Student: The target is the fish-egg lectin-like protein from Gnathostomata: MSLRTVILLISCLLGTNLAMDCREVPGKLKQIDAGLGQVFGVNENDRVYTLYGGSWTQLPGALKHVTVGPSGVWGVNKNNQIYKLVGGGWVQVGGSMKQVDAGGHQFVVGVNMTNNVYCMGRYASVRYRGPGSPAPWNMLPGHLMYYSCGPNGCWGVNSAQDIYMRKWVTPAACEDNTDWQLISGKLAMIEVGTDGSVYGVDAVGDVYRRDGITAANPAGIDWIYESPCTKSKHVSYDAGHLWVITKDNRILDCVV

The starting minibinder is: MDDDDDEIDDVLSHEELGGMTTAEKRAHLESLLENAENYSPQVVKAIRFFLEQVLQEAAEEAAQ

Co-folded model of the target and the binder:
């Protein structure tokens, strides 16, 4: 256990500002995603919310997972049907996914029910408006349970909680560069923010940030323990805020 | 919260709105706001959110 980890644990016990500066936001969500200054989430009844006008605003429909990023707002429902938010509603997209991520550099990625990995290039993803729009999913090699992309590459975890990363994934060719790099550590979920920051939560509910990410080294160097002073199950980072869903569905807004 | 589930789904019907152009969606949402007193405050906020999304969509189409 590093000195920094000990200092953060002591800061939570003493109630000091040395741990992350977190505030509990009213409401309960099971999953949250932040990107481009927007925040979306879903509760245990699959109802969809967005942070708008200073409070949670309920949207129509039902999703088990929602994601926001440069290609828009996307989600999947309990039947693994895929939706994109288009103006005044959710429009179904072809295919079946248990998780999708819109945080890529204008492309969308997803994993299906047998852990196959897919991406939809930026041209189709950004322009999708309904059944007349092309929605080609390109299959990637490998198997993941959770997959998230940002400007410097894509990160995922498999069913054994192993961490994999793909470098230099481009919007025009999200399926290129199919070499997976194994990254040390274990995580249950991983999210890449719009600025390329990488956060994840392990199986016991501890939060980690990837340190040392640069253009020259998009895989970074090490995992840094981050303390929201509670056990977590889901995180999403955008614009200086780490959004945290606790094991009991509380919502924390943490300034980092 | 439970009271808004049915109203939100009824007022912001995916099936009705999904068949509209961007201009038709804008006109429809603006018409709903002209009668905002007929809806709960949470439904009015959802309508405003969708109008903002439709206006952004229209601006992107005009810039192409």

Tutor: Every structure and binding outcome here is a computed prediction, and none is a measurement.

Student: Phe50, in the binder's fourth helix, packs against the target's Leu59, Pro60, Leu85 and Gly88. How does p.Phe50Lys change predicted binding?

Tutor: It erodes it severely, leaving no reliable bound arrangement. This greasy patch probably cannot compensate for burying a charge. The starting design remains the parent sequence, the one to beat.

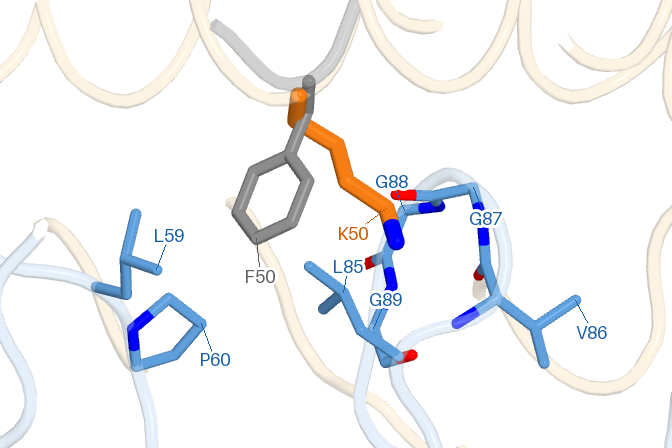
p.Phe50Lys overlaid on the parent complex near target Leu59, Pro60 and Leu85 to Gly89, with the old side chain gray, the new one orange and target residues blue. Each close-up shows one of several predicted models, with close polar atoms joined by dashes; the description keeps to bonds found in a majority of the models.

Student: Val54, on the same helix, rests on target Gly87. Is modelled binding worse or better with p.Val54Ala?

Tutor: Better. Ala54 still meets Gly87, while binder Phe50 gains target Gly89 and binder Gln53 gains target Leu85, though binder Arg48 leaves target Tyr52. A smaller side chain may let the helix settle closer. This candidate becomes the parent sequence.

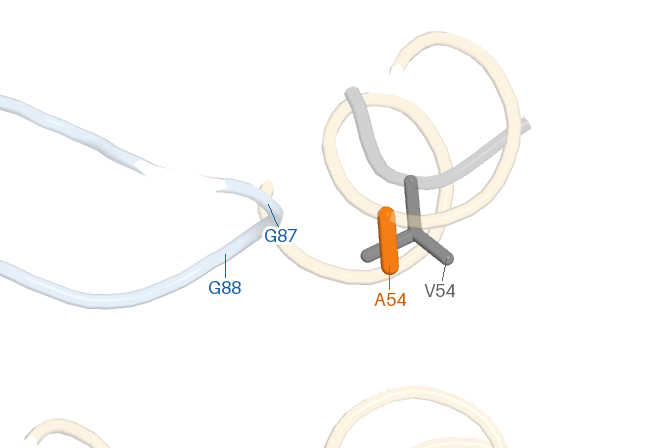
p.Val54Ala beside target Gly87 and Gly88.

Student: Binder Asp5 makes a backbone hydrogen bond to target Gln58, and Glu60 has no steady contact. Is p.Asp5Glu+p.Glu60Asp a predicted improvement over the parent sequence?

Tutor: No, it's on par, and is not kept. Neither new residue holds a lasting contact, suggesting that the Gln58 bond matters little.

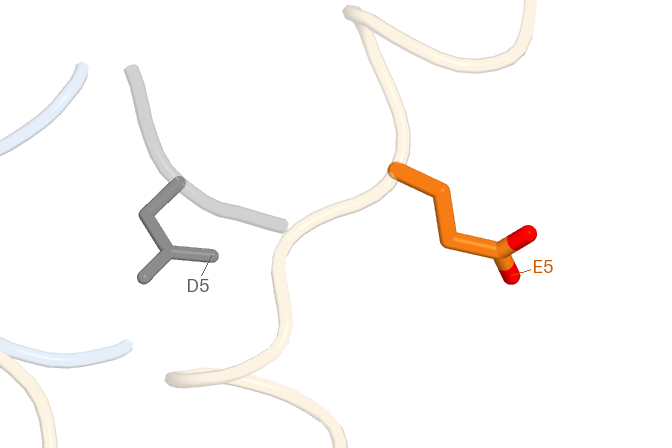
p.Asp5Glu with the old binder overlaid on the new pose and no target residue close enough to draw.

Student: Ile8, in the binder's first helix, lies against target Gln58, Leu59 and Pro60. Suppose I say p.Ile8Arg would impair recognition. True?

Tutor: True, predicted recognition is badly impaired, and no convincing complex emerges. A long, charged arginine is probably a poor replacement for compact hydrocarbon here.

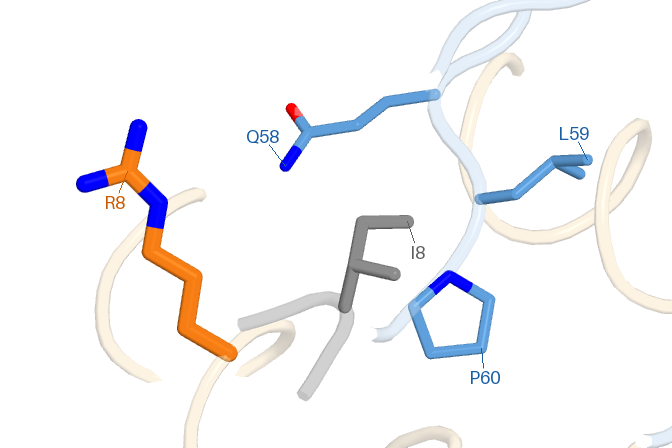
p.Ile8Arg overlaid on the parent complex near target Gln58, Leu59 and Pro60.

Student: Binder Leu12, in a loop, sits on target Pro60, and His14, in the second helix, grazes target Gly61 and Trp90. Is p.Leu12Tyr+p.His14Thr bad news for binding?

Tutor: Yes, predicted binding suffers greatly, with no dependable placement for the binder. Tyrosine may fit poorly against the proline, but either substitution could be responsible.

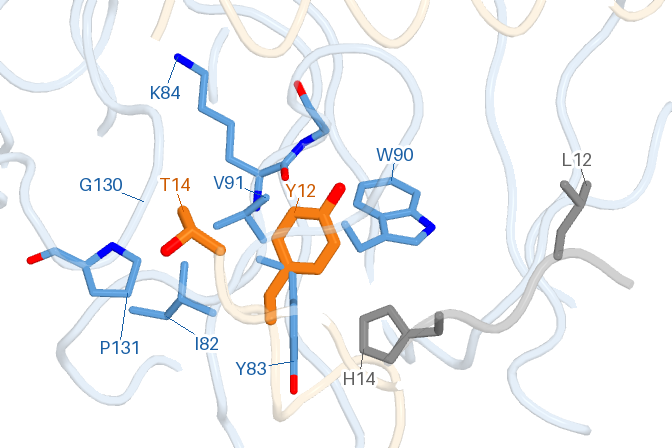
p.Leu12Tyr+p.His14Thr overlaid on the parent complex, with target Ile82 to Leu85, Trp90, Val91, Gly130 and Pro131.

Student: With p.Leu12Ala alone, at that same contact with target Pro60, does the candidate bind more tightly than the parent sequence?

Tutor: No, it is predicted to be far weaker, again without a trustworthy pose. Alanine presumably cannot reach far enough to cover the proline ring, so leucine's size and shape seem important.

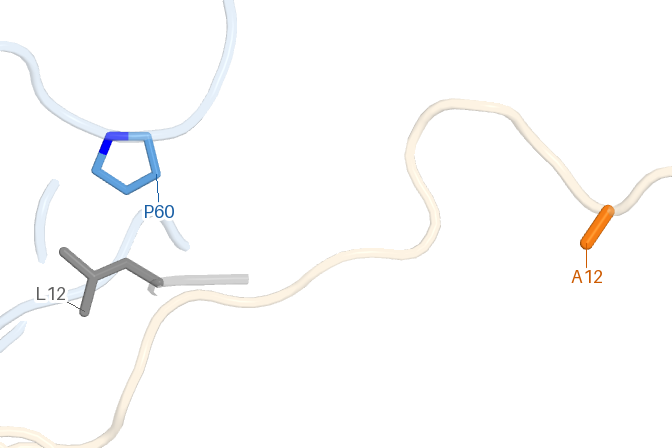
p.Leu12Ala overlaid on the parent complex beside target Pro60.

Student: Binder Met1 touches target Gly27, Leu29, Tyr49 and Trp56, while Ala54 touches target Gly87. What does p.Met1Tyr+p.Ala54Val do to computed binding?

Tutor: It erodes it, so the parent sequence stands. Tyr1 finds no stable contact. Val54 still meets Gly87, but the contacts that binder Phe50 and Gln53 gained with alanine disappear. That fits the earlier preference for a small residue at 54, though tyrosine may share the blame.

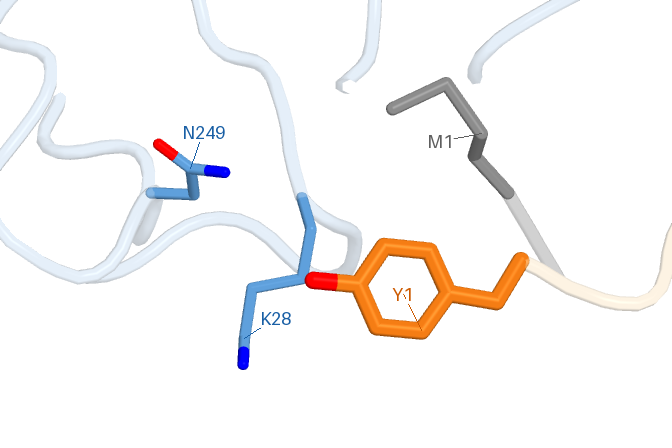
p.Met1Tyr with the old binder overlaid on the new pose, near target Lys28 and Asn249.

Student: Binder Asp3 just brushes target Tyr49, and Phe50 covers target Leu59, Pro60, Leu85, Gly88 and Gly89. Worse or better with p.Asp3Asn+p.Phe50Glu?

Tutor: Much worse in the prediction, which gives no credible docking. The substitutions are not separated, but alongside the lysine result, this suggests the patch under position 50 dislikes either charge.

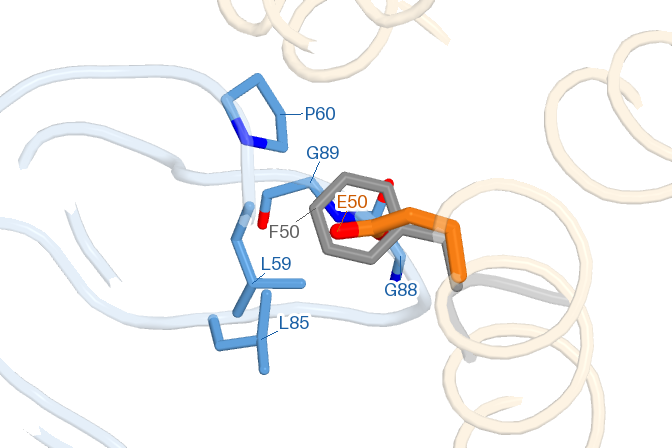
p.Phe50Glu overlaid on the parent complex near target Leu59, Pro60, Leu85, Gly88 and Gly89.

Student: Met1 has the contacts just described. Binder Lys45, in the fourth helix, packs on target Tyr52 and Thr57 and hydrogen-bonds to Ser55, Thr57 and the Tyr52 backbone. Does p.Met1Phe+p.Lys45Arg improve on the parent sequence?

Tutor: No, it's computed to be level, and is set aside. Phe1 lies against target Pro26, Gly27, Tyr49 and Trp56. Arg45 keeps the Ser55 and Thr57 bonds but releases Tyr52, which binder Arg48 now touches. Similar chemistry seems to do a similar job.

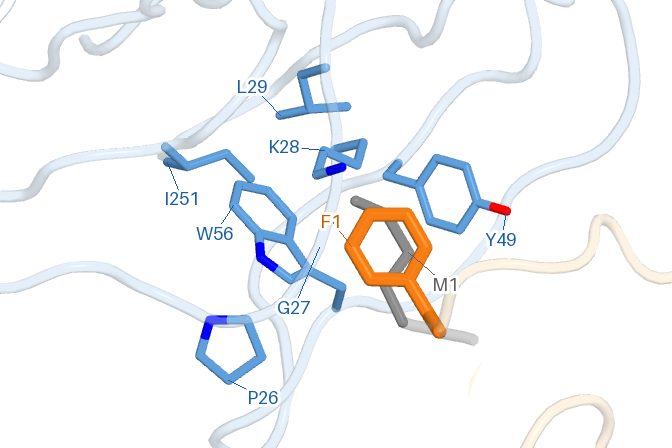
p.Met1Phe among target Pro26 to Leu29, Tyr49, Trp56 and Ile251.

Student: Binder Asp4 hydrogen-bonds to target Asn43, Asn45 and Tyr49 and leans on Arg47. Is it true that p.Asp4Ala would impair recognition?

Tutor: Not true; predicted recognition stays steady, and the parent sequence is retained. Ala4 makes only a backbone bond to target Gln58, and binder Ile8 loses target Leu59. Exposed bonds on a flexible tail may be worth little, since water can replace them.

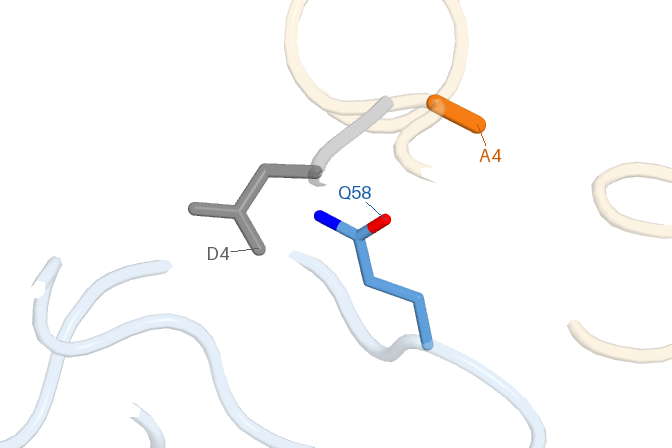
p.Asp4Ala with the old binder overlaid on the new pose, beside target Gln58.

Student: Lys25, in the binder's third helix, hydrogen-bonds to the backbone of target Val86. Does p.Lys25Arg spell trouble?

Tutor: No, good news: predicted binding rises. Arg25 bonds to the backbones of both Val86 and Gly87, probably because its broad guanidinium group can span neighboring carbonyls. Binder Gln53 adds bonds to the target's Gly87 and Gly88 backbone, and Arg48 regains target Tyr52, while Phe50 loses target Gly89. This is the new parent sequence.

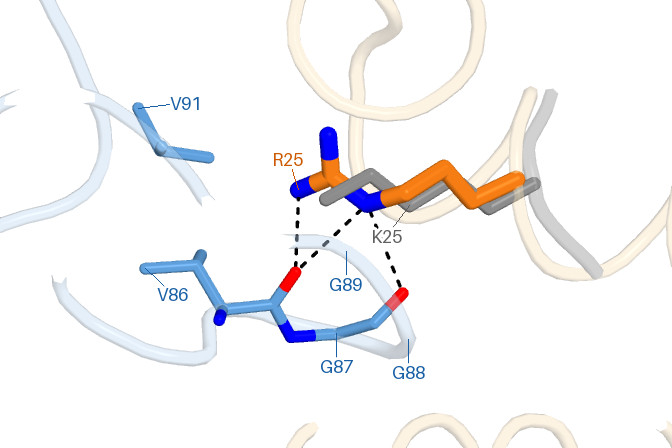
p.Lys25Arg near target Val86 to Gly89 and Val91.

Student: Binder Glu57, in the fourth helix, packs on target Val86 and Arg129, forms a salt bridge with that arginine and bonds to the Gly87 backbone. Does p.Glu57Gln bind more tightly?

Tutor: No, modelled binding is essentially unchanged, so glutamate stays. Gln57 keeps the backbone bond and rests on Gly87 and Arg129, while binder Gln53 loses its Gly87 bond. The salt bridge appears dispensable.

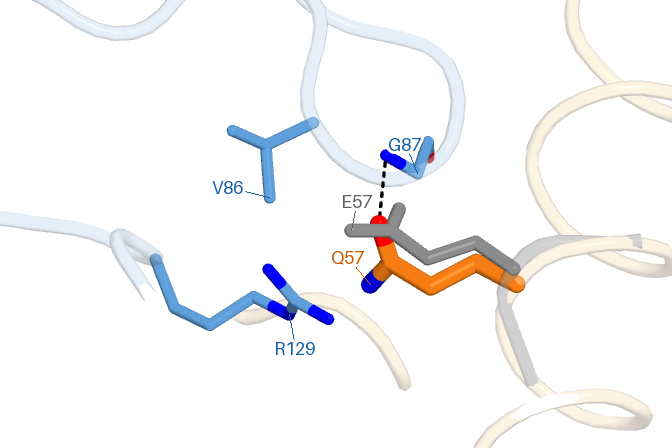
p.Glu57Gln with target Val86, Gly87 and Arg129.

Student: The binder's Leu29, in its third helix, skims target Gly88, and Phe50 sits on target Leu59, Pro60, Leu85 and Gly88. How does p.Leu29Phe+p.Phe50Leu affect predicted binding?

Tutor: It boosts it, and both substitutions enter the parent sequence. Phe29 packs on Gly88, and Leu50 on Pro60 and Gly88. Binder His14, Arg25 and Glu57 gain packing on target Pro60, Gly89 and Gly87 respectively, while Arg48's contact and Gln53's hydrogen bonds go. Leucine, unlike lysine or glutamate, keeps position 50 hydrophobic, and the new ring may lie well on the flat glycine. Neither can be credited alone.

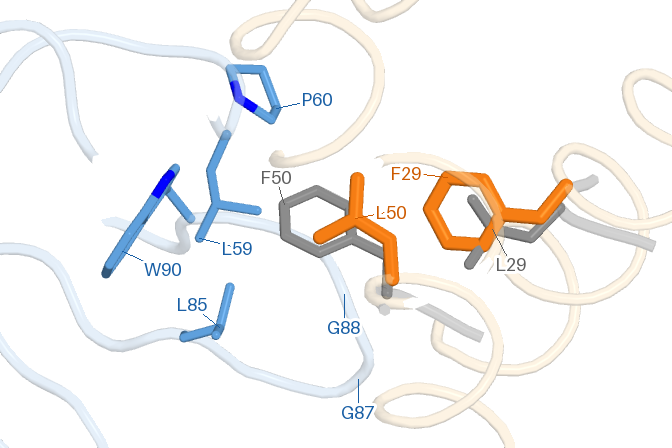
p.Leu29Phe+p.Phe50Leu with target Leu59, Pro60, Leu85, Gly87, Gly88 and Trp90.

Student: Ser31, also in the binder's third helix, has no regular contact with the target. Is binding worse or better with p.Ser31Gly?

Tutor: Neither; the prediction is about the same, and serine stays. Gly31 makes no steady contact either, which likely explains it. Binder Glu57 and Glu61 lose packing on target Val86 and Arg129 respectively, at no evident cost.

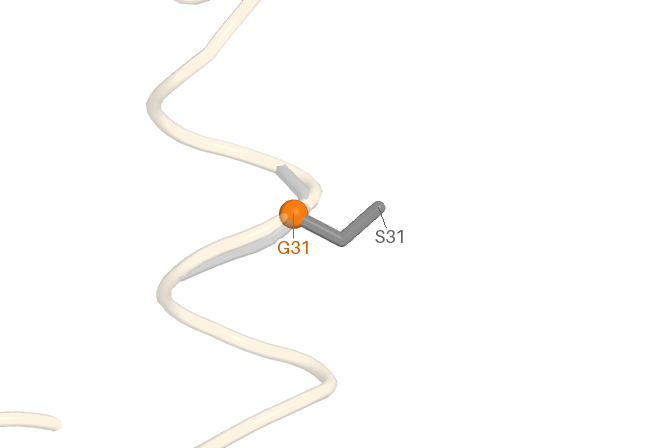
p.Ser31Gly, with no target residue close enough to draw.

Student: Binder Asp3 now has no stable contact, while Glu61, late in the fourth helix, packs and forms a salt bridge with target Arg129. Is p.Asp3Glu+p.Glu61Asp an improvement?

Tutor: No, predicted binding is comparable, and it isn't adopted. Asp61 keeps the salt bridge, Glu3 grazes target Tyr49, and binder Asp4 picks up target Asn43, Asn45 and Arg47. With both charges preserved, side-chain length seems unimportant.

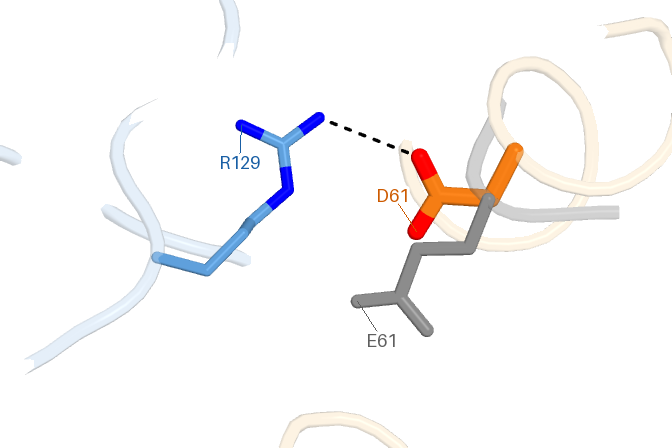
p.Glu61Asp beside target Arg129.

Student: Binder Asp5 hardly reaches target Gln58, and Glu57 lies on target Val86, Gly87 and Arg129, with a salt bridge to the arginine. Would p.Asp5Glu+p.Glu57Gln impair recognition?

Tutor: No, computed recognition holds steady, and the parent sequence stays. Glu5 packs and bonds with target Arg47 and Gln58 and also bonds to Tyr49. Gln57 keeps only Gly87, and binder Lys45 loses target Thr57. Gains and losses may cancel, or both may be minor.

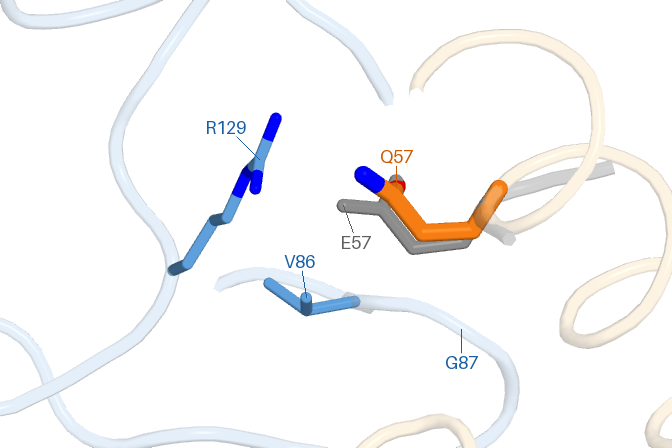
p.Glu57Gln near target Val86, Gly87 and Arg129.

Student: Which design comes out best?

Tutor: The one carrying p.Lys25Arg+p.Leu29Phe+p.Phe50Leu+p.Val54Ala, predicted to bind far better than the start and with a confidently modelled interface: MDDDDDEIDDVLSHEELGGMTTAERRAHFESLLENAENYSPQVVKAIRFLLEQALQEAAEEAAQ

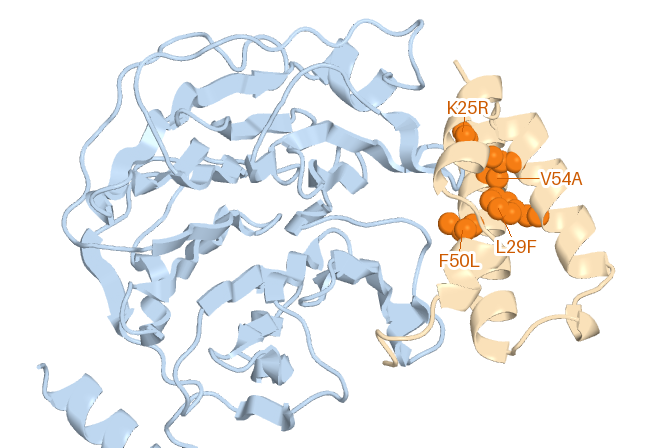
The final complex, with the target pale blue, the binder pale orange and side chains that differ from the start as orange spheres.

Student: So what does this target want from a binder?

Tutor: The predictions favor hydrophobic cover around the target's Pro60, supplied by binder Ile8, Leu12 and position 50. Along the target's loop at Gly87 and Gly88, they favor a small alanine at binder position 54, arginine at 25 to reach the backbone, and Phe29 paired with Leu50. Binder Phe49 also packs against target Phe40, Tyr52 and Leu59, and Asp9 pairs with target Arg47, though no candidate varies them. Binder positions 3 to 5 and those facing target Arg129 appear forgiving. The predictions argue against charge at binder positions 8 and 50, shrinking Leu12 to alanine, and restoring valine at 54.